The starting design is an antibody Fv that sits against the helices of an ABM domain-containing protein from Sphingomonadales. Every structure and binding outcome here comes from a model rather than a measurement.

Target: MISTIVRFKLAPGETHEEALEEIKKTIPIYQAAAPALIRKAIHLDAEAGVGRSIYLWADRASAEAFFARASEMIKAKTGHAPDVEYLDCDIVVDNQSGDVIFN

Starting design: VH: EVQLVQSGPELKKPGASVKVSCKASGYTFTKDDMNWVRQAPGQGLEWMGWIFTSISYPTYADDFKGRFVFSLDTSVSTAYLQISSLKAEDTAVYYCERESDDGNWGQGTLVTVSS VL: DIQVTQSPSSLSASVGDRVTITCITSTDDYVIVNWYQQKPGKVPKLLISGDTTLQPGVPSRFSGSGSGTDFTLTISSLQPEDVATYYCLQMNFLIDTFGQGTKVEIK

Numbering runs sequentially along each chain, and antibody residues are marked VH or VL. VH CDR2 rests on the target from Ala61 to Arg69. VL CDR1 reaches target Lys25 and Lys77, while VL CDR3 covers a hydrophobic patch around target Phe66 and hydrogen-bonds to Arg69.

## Mutant 1

How does VH Asp33 to Asn change predicted binding? It boosts it, and the mutation stays. Neither residue holds a steady target contact, but VH Glu99 gains a salt bridge to target Arg69. Removing a negative charge may help that glutamate settle into place.

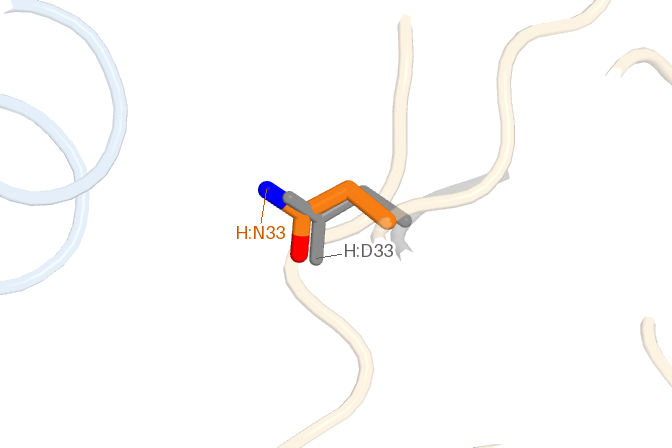
VH Asp33 to Asn, with no target residue near enough to draw; close-ups show old side chains in gray, new ones in orange and target residues in blue. Throughout, dashed lines are the polar contacts of just the one model drawn; only those that persist from model to model count as bonds in the text.

## Mutant 2

Can VH Ser54 to Lys be regarded as beneficial? Yes, the model favors it, and it is carried forward. Neither side chain touches the target steadily, so the contacts leave this gain unexplained.

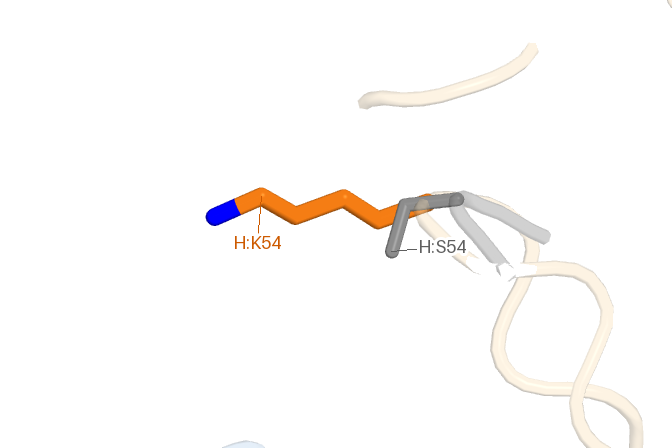
VH Ser54 to Lys, with no target residue close enough to show.

## Mutant 3

Which way does VL Asp29 to Glu move predicted binding? Downward. The aspartate, by now resting on target Ile29, gives way to a longer side chain that only grazes Lys25, Pro28 and Ile29. The charge is unchanged, so poorer fit in this version of the loop is the likely cost.

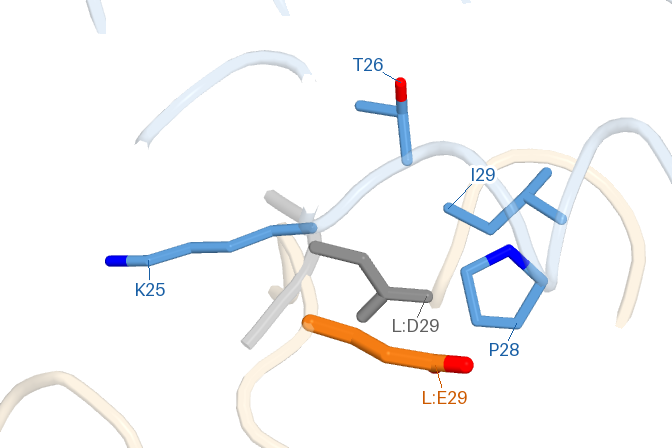
VL Asp29 to Glu beside target Lys25, Thr26, Pro28 and Ile29.

## Mutant 4

Is VL Asn92 to Val beneficial, detrimental or neutral? Detrimental, by prediction. Valine still meets target Ile29 but loses the backbone hydrogen bond to Arg69. VL Asp29 and Leu94 also slip off target Ile29, and VL Leu94 off Ala32, suggesting that asparagine helps position its neighbors.

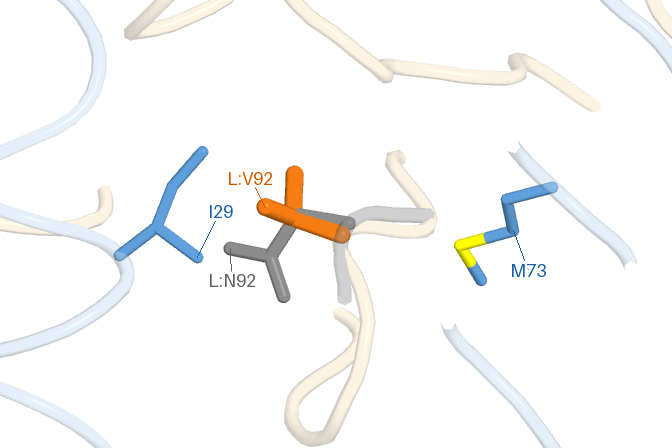
VL Asn92 to Val with target Ile29 and Met73.

## Mutant 5

Would combining VL Asp29 to Arg, Leu94 to Phe and Ile95 to Leu outperform the best design so far? No, it is predicted to fall far short. The arginine moves to target Glu22 and Thr26, and the phenylalanine misses target Ile29. The backbone hydrogen bonds from VL positions 92, 93 and 95 to target Arg69 vanish. That loss probably matters, though no single mutation can be blamed.

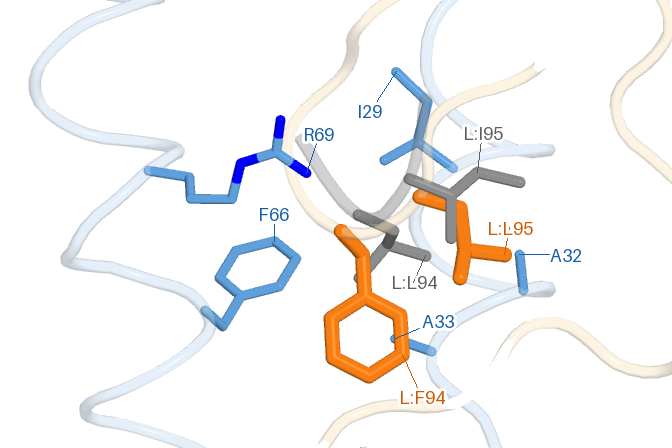
VL Leu94 to Phe and Ile95 to Leu with target Ile29, Ala32, Ala33, Phe66 and Arg69.

## Mutant 6

What does VL Thr27 to Ser do to computed binding? It erodes it. Threonine has no steady contact, and serine merely brushes target Lys25 and Ile29. However, VL Asp29 shifts from target Ile29 to Thr26, so the missing methyl group may have helped shape the loop.

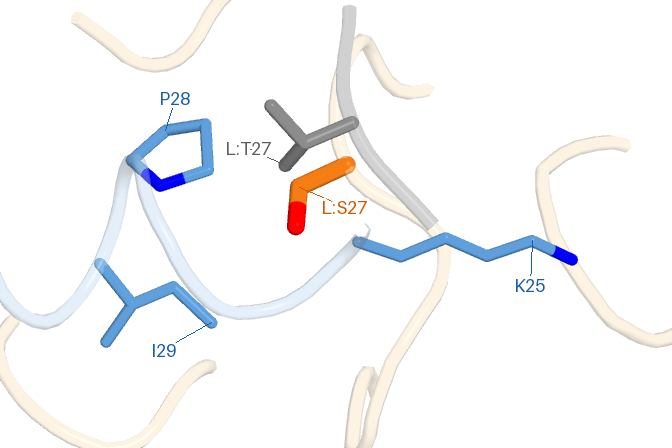
VL Thr27 to Ser near target Lys25, Pro28 and Ile29.

## Mutant 7

Do VL Tyr30 to Glu, Met91 to Phe and Phe93 to Ala together help? No, the predicted loss is large. The glutamate leaves target Ile74 and Lys77 for Thr26, while VL position 91 remains marginal. The alanine keeps target Phe66 and Ala70 but loses Ile29, Met73 and Ile74. It and VL Ile95 also lose their bonds to target Arg69. Removing both aromatic rings plausibly leaves the hydrophobic surface poorly covered.

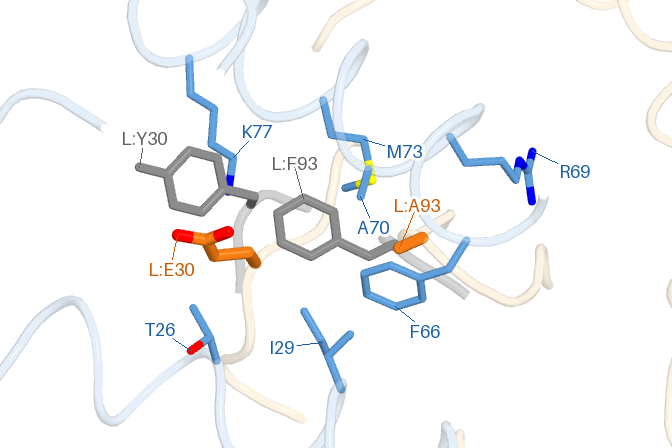
VL Phe93 to Ala and Tyr30 to Glu with target Thr26, Ile29, Phe66, Arg69, Ala70, Met73 and Lys77.

## Mutant 8

In which direction does VL Asp96 to Ser shift binding? In neither, by the model's estimate, so aspartate stays. A hydrogen bond replaces the salt bridge to target Arg69, and a neutral polar partner apparently suffices.

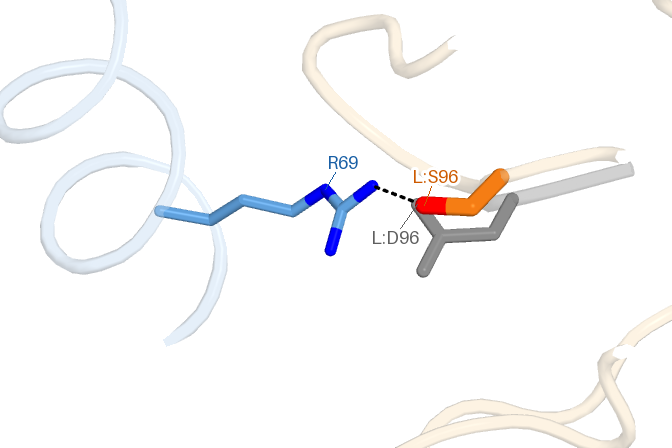
VL Asp96 to Ser beside target Arg69.

## Mutant 9

What should we call VL Asp29 to Trp, Met91 to Trp and Leu94 to Asp together? Strongly detrimental, in the model. No reliable pose emerges, so the new contacts are unknown. Putting a charge where leucine covered target Ile29, Ala32, Ala33 and Phe66 is one suspect, and the bulky tryptophans are another.

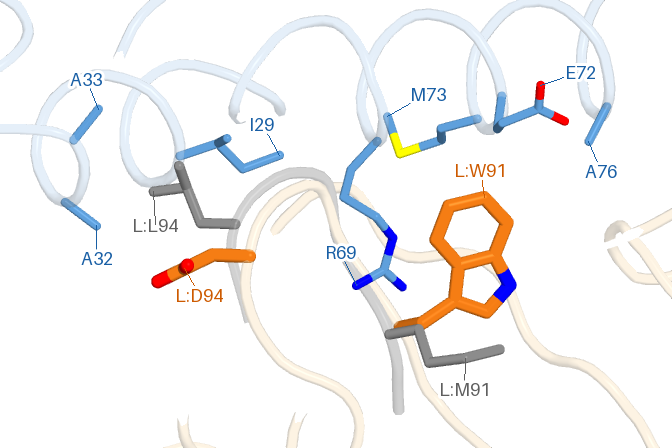
VL Leu94 to Asp and Met91 to Trp with target Ile29, Ala32, Ala33, Arg69, Glu72, Met73 and Ala76.

## Mutant 10

Would VL Tyr30 to Gly, Phe93 to Ile and Leu94 to Trp beat the best design so far? No, predicted binding is far weaker, and the placement is uncertain. The mutant removes both rings that touched target Ile74 and enlarges the side chain facing Ala32 and Ala33, which may spoil the fit.

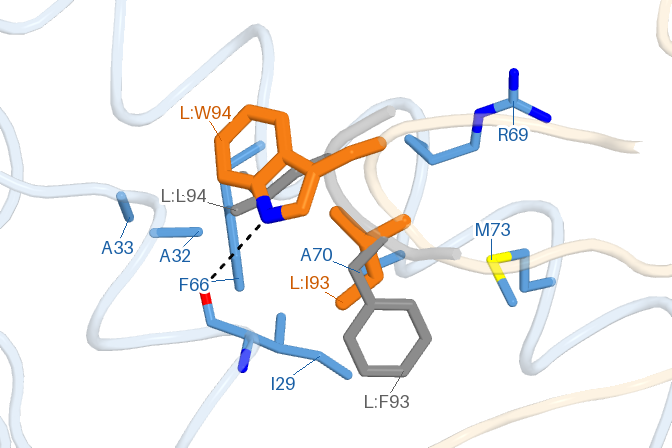
VL Phe93 to Ile and Leu94 to Trp with target Ile29, Ala32, Ala33, Phe66, Arg69, Ala70 and Met73.

## Mutant 11

How do VL Thr27 to Trp, Leu94 to Gly and Asp96 to Tyr affect expected binding? They erode it sharply, leaving no trustworthy pose. Glycine cannot supply leucine's hydrophobic packing, and tyrosine may be too large beside target Arg69, but these effects cannot be separated.

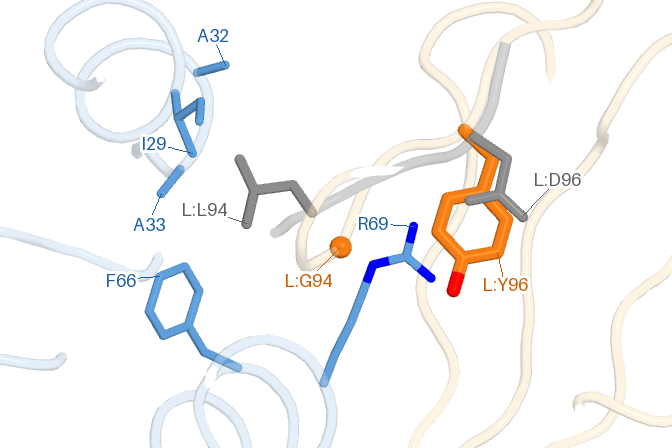
VL Leu94 to Gly and Asp96 to Tyr, laid onto the earlier design's pose, with target Ile29, Ala32, Ala33, Phe66 and Arg69.

## Mutant 12

Is there a benefit in VH Phe52 to Glu with VL Phe93 to His and Ile95 to Val? No, the prediction is much worse, and the model cannot settle on a pose. VH Phe52 lay against target Glu64, Ala65 and Ala68, where a glutamate might be repelled. Histidine may also be too polar for the patch under VL Phe93.

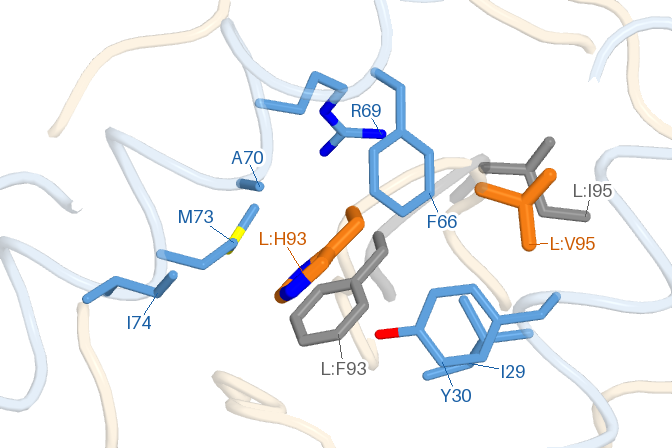
VL Phe93 to His and Ile95 to Val with target Ile29, Tyr30, Phe66, Arg69, Ala70, Met73 and Ile74.

## Mutant 13

Where does binding go with VH Phe52 to Arg plus VL Met91 to Trp and Ile95 to Trp? Steeply downward in the prediction, again without a dependable pose. Arginine could in principle pair with target Glu64, but the tryptophans may crowd the loop that holds target Arg69.

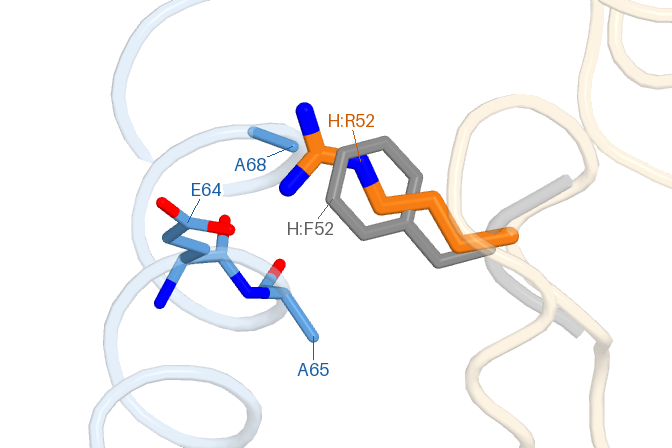
VH Phe52 to Arg, laid onto the earlier design's pose, with target Glu64, Ala65 and Ala68.

## Mutant 14

Are VL Asp29 to Glu, Tyr30 to Trp and Ile32 to Leu jointly beneficial, detrimental or neutral? Beneficial, the model says, and all three are kept. The tryptophan trades target Ile74 for Thr26 and Met73, retains Lys77, and forms a backbone-to-backbone hydrogen bond with Lys25. The leucine adds target Lys77 to Met73, and the glutamate moves from target Ile29 to Pro28. Since that glutamate hurt on its own, its effect may depend on its neighbors, or their gains may outweigh it.

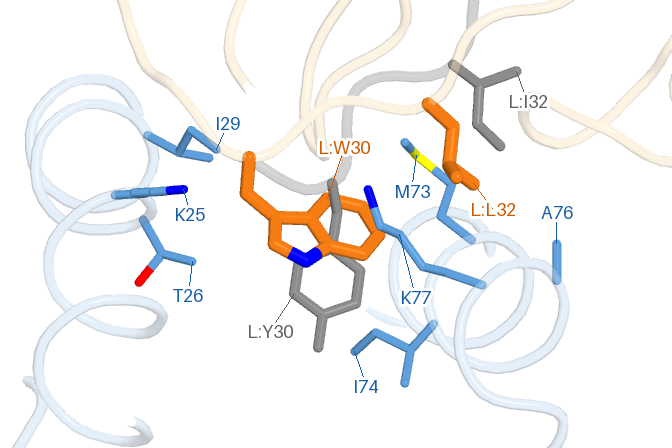
VL Tyr30 to Trp and Ile32 to Leu with target Lys25, Thr26, Ile29, Met73, Ile74, Ala76 and Lys77.

## Mutant 15

Would VH Phe52 to His and Ile55 to Thr, with VL Asp96 to Ser, outperform the best design so far? Yes, by a large predicted margin, and all three carry forward. Histidine keeps target Glu64, Ala65 and Ala68, while threonine adds Glu64 to its contact with Ala61. Serine hydrogen-bonds to target Arg69, and VL Trp30 gains packing against target Lys25. The serine was neutral earlier, so the more polar VH pair may suit the surface around Glu64, though neither is tested alone.

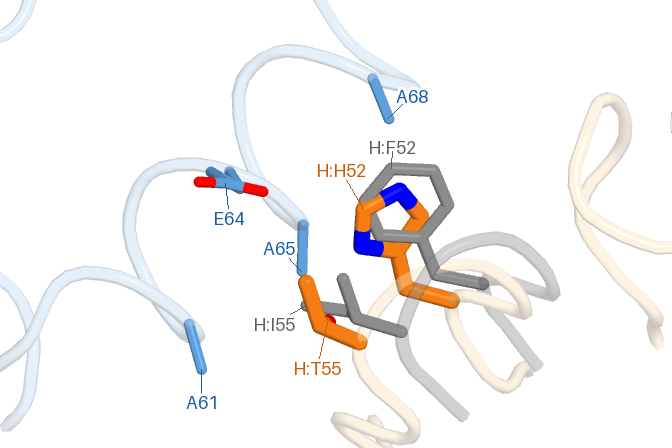
VH Phe52 to His and Ile55 to Thr with target Ala61, Glu64, Ala65 and Ala68.

## Mutant 16

What happens to modelled binding with VH Asn33 to Gln, VH Tyr57 to Asp and VL Leu94 to Tyr? It drops heavily, and no convincing pose remains. VH Asn33 only skimmed the target, but VH Tyr57 covered target Ala61, Ser62 and Ala65. Losing that ring, or crowding the site of VL Leu94, could be responsible.

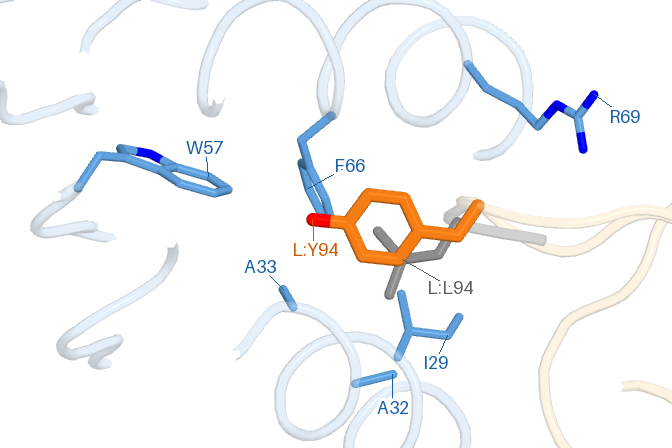
VL Leu94 to Tyr with target Ile29, Ala32, Ala33, Trp57, Phe66 and Arg69.

## Mutant 17

Can VL Phe93 to Ile be counted as beneficial? No, it is predicted to be strongly detrimental. Isoleucine keeps target Ile29, Phe66, Ala70 and the backbone bond to Arg69, but loses Tyr30, Met73 and Ile74. VL Trp30 picks up target Ile74, while VL Glu29 leaves target Pro28. Hydrophobicity alone seems insufficient here without the ring's reach.

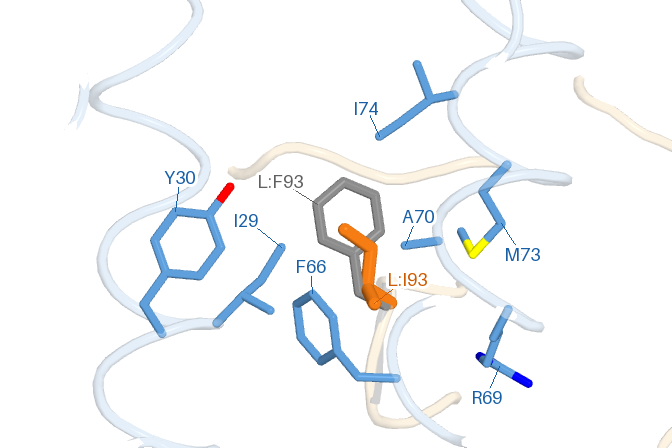
VL Phe93 to Ile with target Ile29, Tyr30, Phe66, Arg69, Ala70, Met73 and Ile74.

## What the target asks of a binder

The best design overall is mutant 15, predicted to bind far better than the start, with a confidently modelled interface. It carries VH Asn33, His52, Lys54 and Thr55, and VL Glu29, Trp30, Leu32 and Ser96.

Final design: VH: EVQLVQSGPELKKPGASVKVSCKASGYTFTKDNMNWVRQAPGQGLEWMGWIHTKTSYPTYADDFKGRFVFSLDTSVSTAYLQISSLKAEDTAVYYCERESDDGNWGQGTLVTVSS VL: DIQVTQSPSSLSASVGDRVTITCITSTDEWVLVNWYQQKPGKVPKLLISGDTTLQPGVPSRFSGSGSGTDFTLTISSLQPEDVATYYCLQMNFLISTFGQGTKVEIK

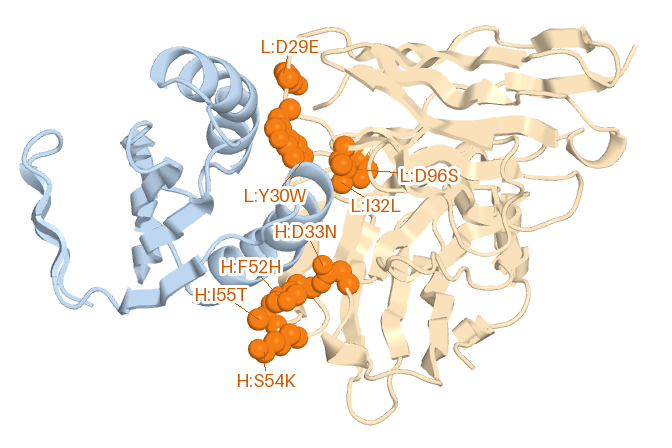
The final complex, with the target pale blue, the binder pale orange and side chains that differ from the start as orange spheres.

The predictions favor a hydrophobic center, with phenylalanine at VL 93 spanning target Phe66, Met73 and Ile74, and leucine at VL 94 over target Ile29, Ala32 and Ala33. Beside it, target Arg69 is held by backbone bonds from VL Asn92, Phe93 and Ile95, a salt bridge from VH Glu99, and either serine or aspartate at VL 96.

On one flank, the model prefers VL Trp30 and Leu32 against target Met73 and Lys77, with VL Asp28 and Asp51 pairing with target Lys25 and Lys77. On the other, it favors polar VH His52 and Thr55 near target Glu64, alongside aromatic VH Trp50 and Tyr57.

The predictions argue against shrinking VL Phe93, swapping VL Asn92 for valine or trimming VL Thr27 to serine. They also discourage replacing VL Leu94, adding bulk at VL 91 or 95, and placing a charge at VH 52, though that evidence comes only from combined mutations.